Student: The target is a DUF2171 domain-containing protein from Alphaproteobacteria, with this sequence: MADHDHSAIKEHMHVIGADGVHIGTVYHLDGERIKLTRADSGDGRHHYLPAGLVASVDGDTVRLSANAANAVDLFEE

The starting nanobody, numbered sequentially along its chain, is: QVQLQESGGGLVQAGGSLKLSCTASGLTSSIDSLGWFRQIARKKREFVASINLRYGLLNYLDSVKGRFIISRDDAKNTLYLQMNSLKPEDTAVYYCAAIRVIRSPRGIKVYSYWGQGTQVTVSS

Predicted complex (target, then binder):
């Protein structure tokens, strides 16, 4: 876990693409990956995003460096 | 049909302020967010600020945080962008956007509806 740039990521935060589009909700930080809740996934499964995609964390929002459609293409198993 | 019309652009000195307006019509329940994007000459259109309609979340491009304020008047279907402490690098055509999101097991599809744009020019 990279404490200095990912320690602010908490359960229930909203994940937004660089274009402002809502992607999902944080379940928890899982190593170098962000695990998303099933409720917002569109397919009922947990998806993972590389924590390296995070551009900023502000309030209840994690904003990614990629637009939402592109970020979803980078989902990990 | 989603229709968006911006107004309020113009010429302003650095350090000044402008307030942009966007009148929206034809919004449906599938609209995820309303927002502002800008296009600086010879560059891709970039995100500036948005309001997520489901969660009420406000998001800002890092370089405008603390200077720009997005707000909405739901009764009038009008989106605003208050721009304070303007800098020459804020010079751009500003577009109002409505973002529709379709979620599926295979991913998401994003459909964007745009206004005509309003020019903001910040002189040094």
């Amino acid at each position: 876990m990279a404490d200095h740039d990912h320690s602010a990521i908490k359960e229930h935060m909203h994940v937004i693409g660089a274009d402002g589009v809502h992607i999902g909700t944080v379940y928890h930080l899982d190593g170098e990956r962000i695990k998303l809740t099933r409720a917002d996934s569109g397919d009922g499964r947990h998806h993972y995003l590389p924590a390296g995609l995070v551009a900023s964390v502000d309030g209840d929002t994690v904003r990614l460096s990629a637009n939402a459609a592109n970020a979803v293409d980078l989902f990990e198993e | 049909q989603v229709q968006l019309q911006e107004s309020g652009g113009g010429l302003v000195q650095a350090g000044g302020s402008l307030k942009l307006s966007c009148t929206a019509s034809g919004l449906t329940s599938s609209i995820d967010s309303l927002g502002w994007f800008r296009q600086i000459a010879r560059k891709k259109r970039e995100f500036v600020a948005s309001i997520n309609l489901r969660y009420g979340l406000l998001n800002y491009l890092d370089s405008v945080k603390g200077r720009f304020i997005i707000s909405r008047d739901d009764a009038k279907n009008t989106l605003y962008l208050q721009m304070n402490s303007l800098k020459p690098e804020d010079t751009a055509v500003y577009y109002c956007a409505a973002i529709r999101v379709i979620r599926s097991p295979r991913g998401i599809k994003v459909y964007s509806y745009w206004g005509q744009g309003t020019q903001v020019t910040v002189s040094s």

Tutor: All structures and outcomes here are computed predictions, untested by experiment.

Student: What does N52Y do to the nanobody?

Tutor: It is expected to make little difference. Asn52 in CDR2 only grazes the target's His22, whereas tyrosine lies against it and hydrogen-bonds to the target's Asp40. However, the binder's Tyr55 loses His22 and its Pro105 loses Asp43, so gains and losses may cancel. We keep Asn52.

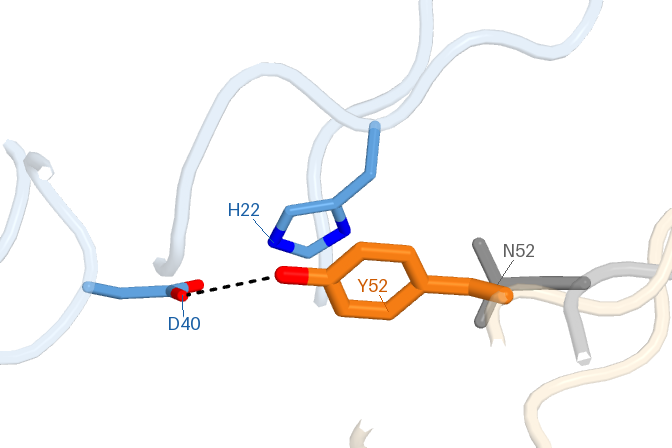
N52Y beside target His22 and Asp40, with the old side chain gray, the new one orange and the target's residues blue. Here and below, any dashes link polar atoms that lie close in one sampled model; the description keeps to bonds found in a majority of the models.

Student: What about S50D?

Tutor: The calculation disfavors it. Ser50 in CDR2 sits at the edge of the target's Gly20, and with aspartate no reliable binding arrangement emerges. A negative charge so near the target's Asp19 may be repelled.

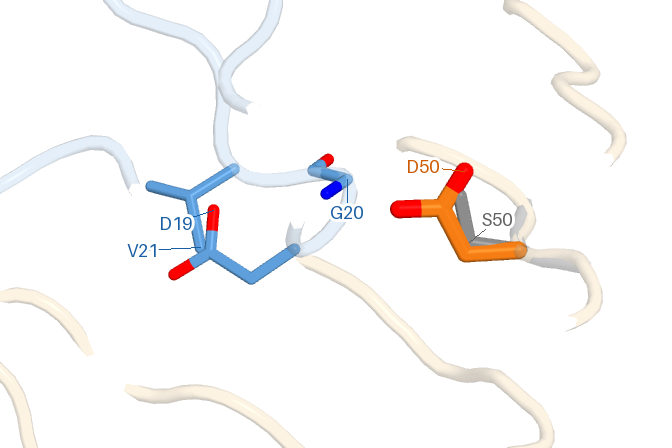
S50D laid onto the earlier pose, near target Asp19, Gly20 and Val21.

Student: And S33A?

Tutor: That is expected to help, and it joins the parent sequence. This CDR1 residue makes only glancing contact, with the target's Gly20 as serine and Val21 as alanine, but the whole binder shifts. Its Ser50 and Asn52 now hydrogen-bond to the backbone of Asp19 and Gly20 respectively, and its Arg54 meets His22. Meanwhile the binder's Phe47 leaves Gly20 and Arg63, and its Leu57 leaves His14. Removing the hydroxyl perhaps lets CDR2 settle against the target loop.

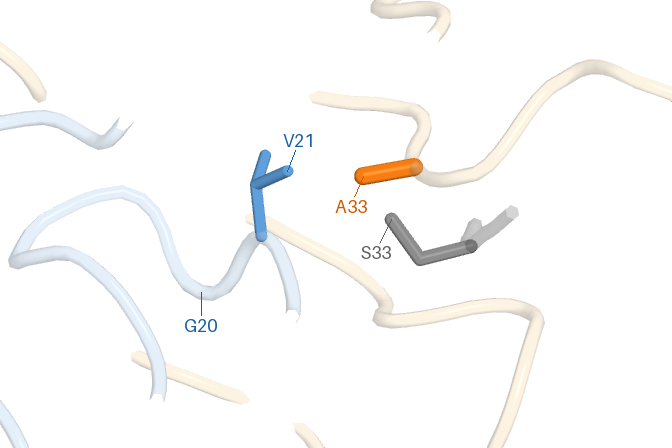
S33A with target Gly20 and Val21.

Student: How does P105G fare?

Tutor: The prediction hardly moves, so proline stays. Either residue at this CDR3 position just brushes the target's Gly42 and Asp43, which suggests the ring contributes little.

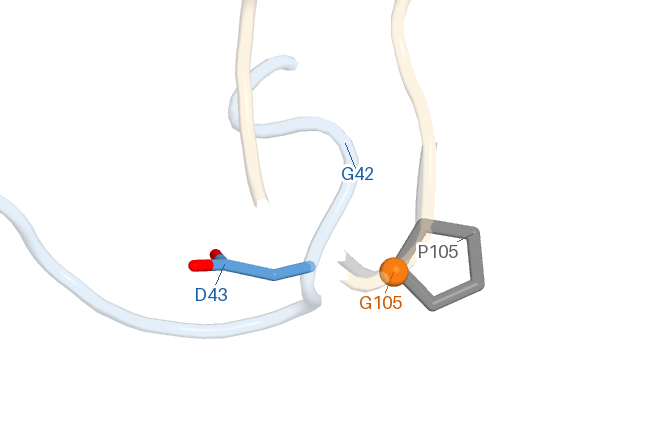
P105G beside target Gly42 and Asp43.

Student: What happens with G107R?

Tutor: It is expected to hurt badly. Gly107 in CDR3 lightly touches the target's Ser41 and Asp43, and the arginine variant cannot be placed with confidence. A nearby acid might seem inviting, but there may be no room for a long side chain, or the loop may need glycine's backbone freedom.

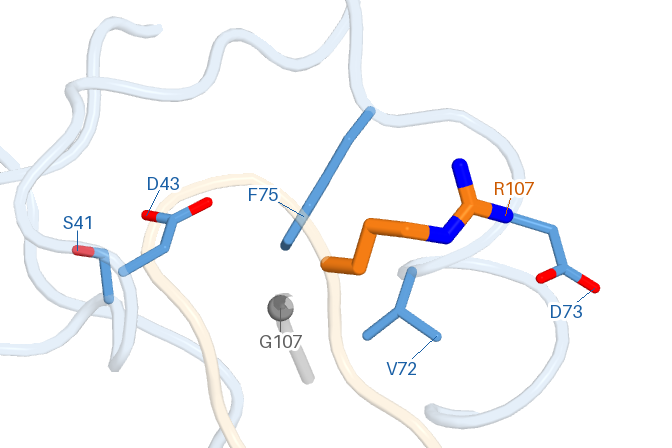
G107R laid onto the earlier pose, near target Ser41, Asp43, Val72, Asp73 and Phe75.

Student: What about R54N/I108V together?

Tutor: The pair is favored, and both mutations enter the parent sequence. Arg54 in CDR2 rests against the target's His22 and forms a salt bridge with Asp40, while asparagine keeps only a faint touch on His22. In CDR3, valine meets the same largely hydrophobic patch as Ile108: the target's Ser41, Val72 and Phe75. These contacts don't explain the gain, and neither mutation can be credited alone, but the salt bridge appears dispensable.

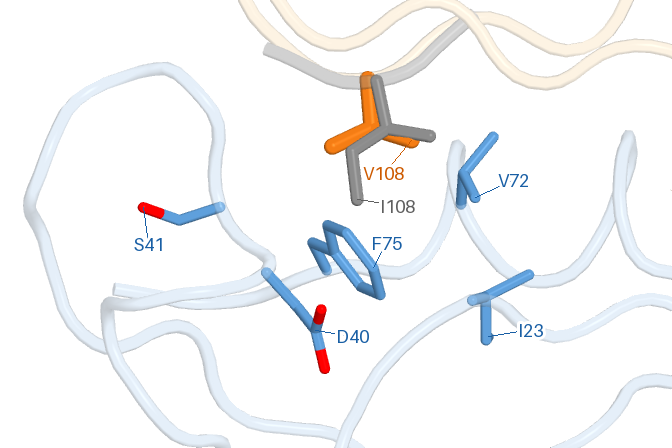
I108V with target Ile23, Asp40, Ser41, Val72 and Phe75.

Student: And L57R?

Tutor: The calculation strongly disfavors it. Leu57 in CDR2 skims the target's Ile16 and Thr61. Arginine forms a salt bridge with Asp60 and lies against Thr61, hydrogen-bonding to it. But the binder's Tyr55 loses its hydrogen bond to His22, and its Arg103 no longer rests against Asp40. The longer side chain may win its contacts by unsettling the wider interface.

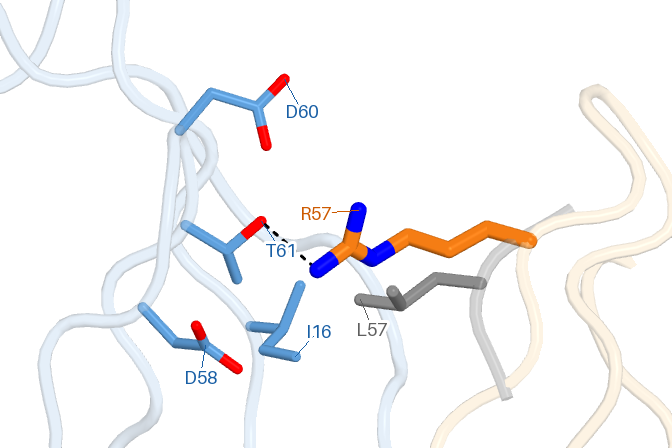
L57R among target Ile16, Asp58, Asp60 and Thr61.

Student: What comes of N52D/K109R?

Tutor: This variant is expected to hurt. Asn52 hydrogen-bonds to the backbone of the target's Gly20, whereas aspartate merely grazes His22. Neither lysine nor arginine at 109 in CDR3 has a lasting target contact. The binder's Phe37 and Leu57 gain contacts with Asp19 and His14 respectively, while its Tyr55 loses the hydrogen bond to His22. I suspect position 52, though the pair alone can't establish that.

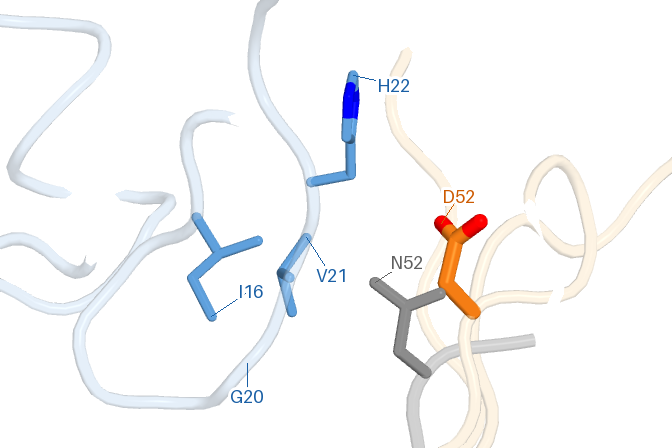
N52D with target Ile16, Gly20, Val21 and His22.

Student: How about Y55R?

Tutor: It is heavily disfavored. Tyr55 in CDR2 lies against the target's His14 and His22 and hydrogen-bonds to the latter. With arginine, the model finds no convincing complex. A flexible, charged chain is probably a poor substitute for a flat ring against these histidines.

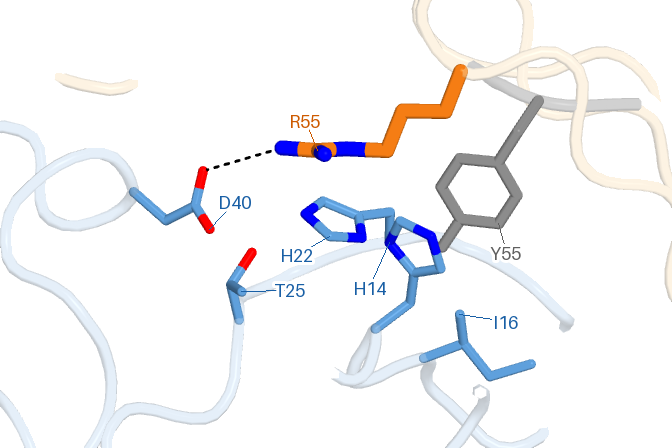
Y55R near target His14, Ile16, His22, Thr25 and Asp40.

Student: What does S50T do?

Tutor: It comes out about even, so serine stays. Threonine moves the hydrogen bond from the backbone of the target's Asp19 to that of Gly20, and also nestles against Gly20. The binder's Phe47, Leu57 and Asn59 gain contacts with Gly20, His14 and Ile16 respectively, while its Asn52, Tyr55 and Arg103 lose hydrogen bonds. Either small hydroxyl side chain seems to suit this loop.

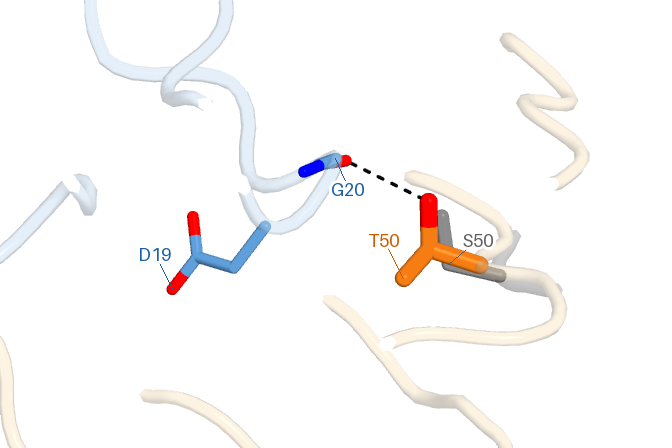
S50T with the old binder laid onto the new pose, beside target Asp19 and Gly20.

Student: And Y55N/R103G?

Tutor: Together they are expected to hurt a great deal. The binder gives up the Tyr55 ring against the target's histidines, along with Arg103 in CDR3, which lies along Asp40 and hydrogen-bonds to the backbone of His22 and Asp40. No dependable arrangement remains, and either loss could be responsible.

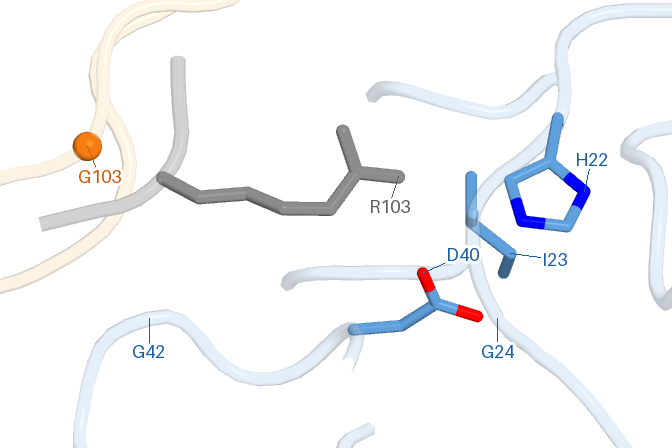
R103G laid onto the earlier pose, near target His22, Ile23, Gly24, Asp40 and Gly42.

Student: What about Y55F?

Tutor: The calculation is largely indifferent, and we keep tyrosine. Phenylalanine still sits against the target's His14 and His22 but cannot make the hydrogen bond. Taken with Y55R, this suggests that the aromatic ring matters much more than its hydroxyl.

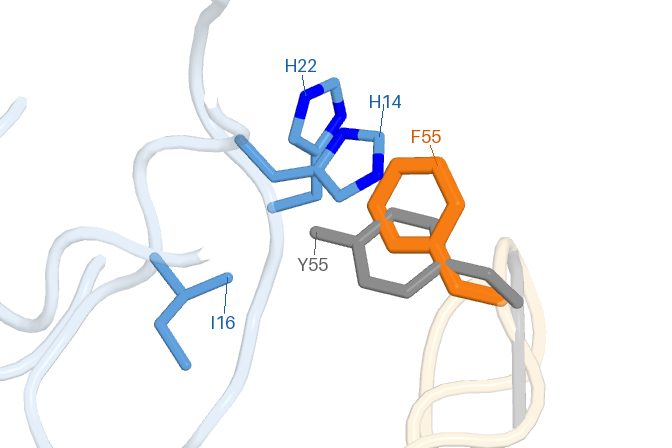
Y55F with target His14, Ile16 and His22.

Student: How does R103Y fare?

Tutor: It is strongly disfavored, even with Tyr55 intact. Arginine's hydrogen bonds to the target backbone at His22 and Asp40 give way to a complex the model cannot settle on. Tyrosine supplies bulk, but presumably cannot replace a flexible, positive hydrogen-bond donor beside an acidic residue.

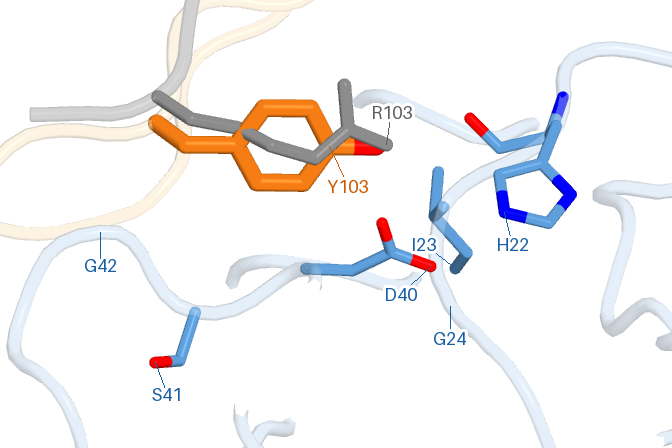
R103Y near target His22, Ile23, Gly24, Asp40, Ser41 and Gly42.

Student: What happens with S50R?

Tutor: We expect it to hurt severely. Serine hydrogen-bonds to the backbone of the target's Asp19, while arginine leaves the binder without a credible placement. Since aspartate is also disfavored here and threonine is tolerated, the site probably needs something small and neutral, despite the neighboring acid.

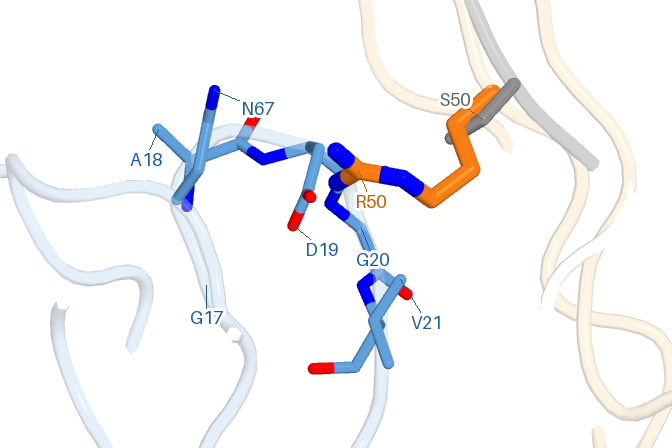
S50R laid onto the earlier pose, near target Gly17, Ala18, Asp19, Gly20, Val21 and Asn67.

Student: And L57F?

Tutor: That is disfavored by a wide margin. Where leucine only skims the target's Ile16 and Thr61, phenylalanine presses against His14, Ile16 and His22, and the binder's Lys65 gains a salt bridge to Asp58. Yet its Ser50 and Asn52 lose their hydrogen bonds to the target backbone, and Tyr55 loses its bond to His22. As with arginine, a larger residue here seems to displace better interactions.

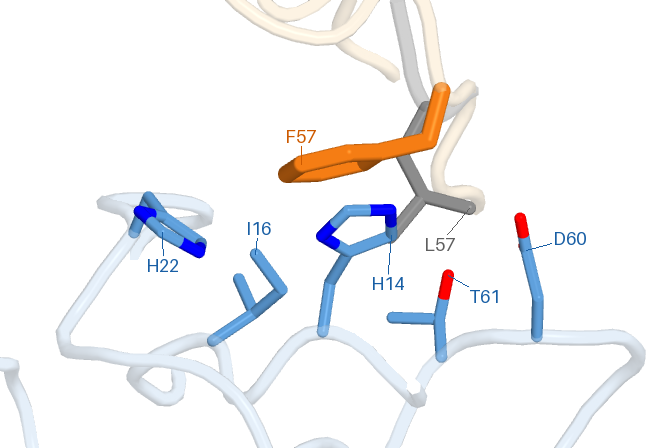
L57F with the old binder laid onto the new pose, among target His14, Ile16, His22, Asp60 and Thr61.

Student: What does N52D do by itself?

Tutor: It is expected to hurt, so K109R isn't needed to explain the earlier setback. The hydrogen bond to the target's Gly20 backbone again gives way to a slight touch on His22. The binder's Phe37 and Leu57 regain contacts, but Tyr55 and Arg103 lose hydrogen bonds to His22, and Val108 leaves Ser41. Aspartate lacks asparagine's amide donor and adds negative charge near an acidic surface, and either could matter. The tyrosine tolerated in the starting design can donate a hydrogen bond and is neutral.

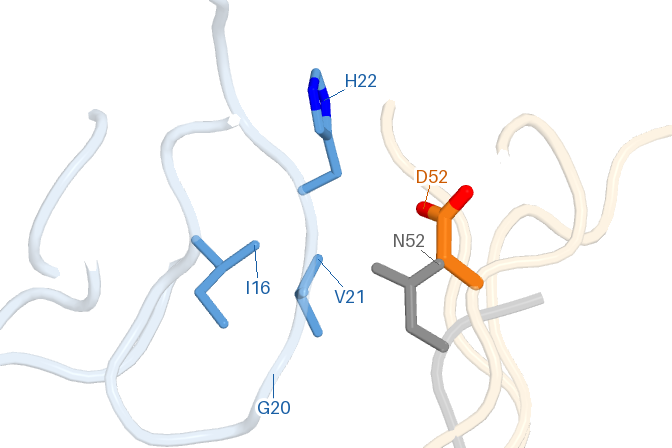
N52D alone, with target Ile16, Gly20, Val21 and His22.

Student: What about R106G?

Tutor: The calculation favors it, so it goes into the parent sequence. Neither residue at this CDR3 position holds a target contact, and the binder's Arg103 actually loses its hydrogen bond to the His22 backbone. The contacts don't account for the improvement, though glycine might ease the loop's turn.

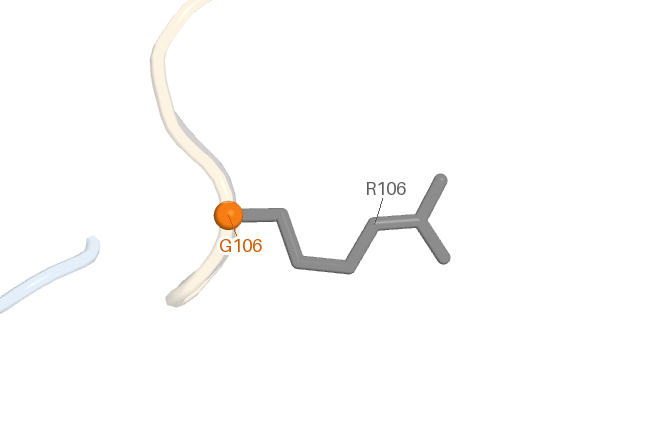
R106G, with no target residue close enough to be drawn.

Student: And Y111E?

Tutor: It is expected neither to help nor to hurt appreciably, and tyrosine stays. Neither side chain at this CDR3 position engages the target consistently, which may be why such different chemistry is tolerated.

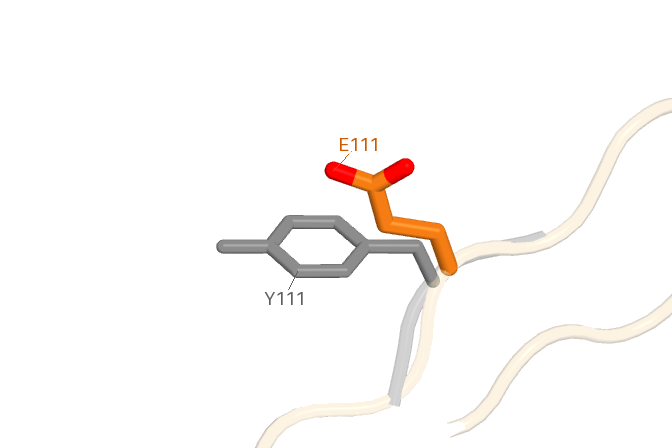
Y111E, with no target residue near enough to show.

Student: Which design is best overall?

Tutor: The one carrying S33A/R54N/R106G/I108V, which is strongly favored over the start and has a confidently predicted interface. Its sequence is: QVQLQESGGGLVQAGGSLKLSCTASGLTSSIDALGWFRQIARKKREFVASINLNYGLLNYLDSVKGRFIISRDDAKNTLYLQMNSLKPEDTAVYYCAAIRVIRSPGGVKVYSYWGQGTQVTVSS

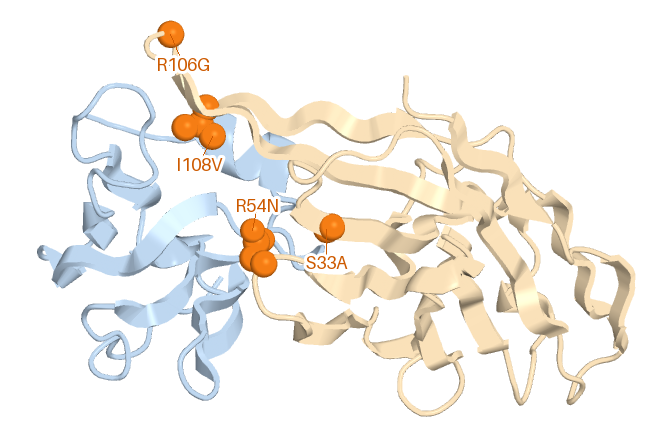
The final complex, with the target pale blue, the binder pale orange and side chains that differ from the start as orange spheres.

Student: So what does this target want from a binder?

Tutor: The predictions favor neutral hydrogen-bonding side chains against the target's loop at Asp19 and Gly20: serine or threonine at binder position 50, and asparagine at 52. The binder's Phe47 and Asn59 also rest on that loop, and alanine at 33 seems to help seat it. Position 55 wants an aromatic ring against the target's His14 and His22, and 103 wants arginine, which ends up salt-bridged to Asp40.

Hydrophobic contacts complete the modelled interface. The binder's Ile99 meets the target's Val21, its Val108 meets Ser41, Val72 and Phe75, and its Val110 meets Ala68, Ala69 and Val72. Glycine is preferred to arginine at both 106 and 107.

The predictions argue against charge at 50, aspartate at 52, arginine at 55, tyrosine at 103 and larger residues at 57. Although the target has many acidic residues, every added arginine that stands alone as a mutation is strongly disfavored, even when it forms a salt bridge.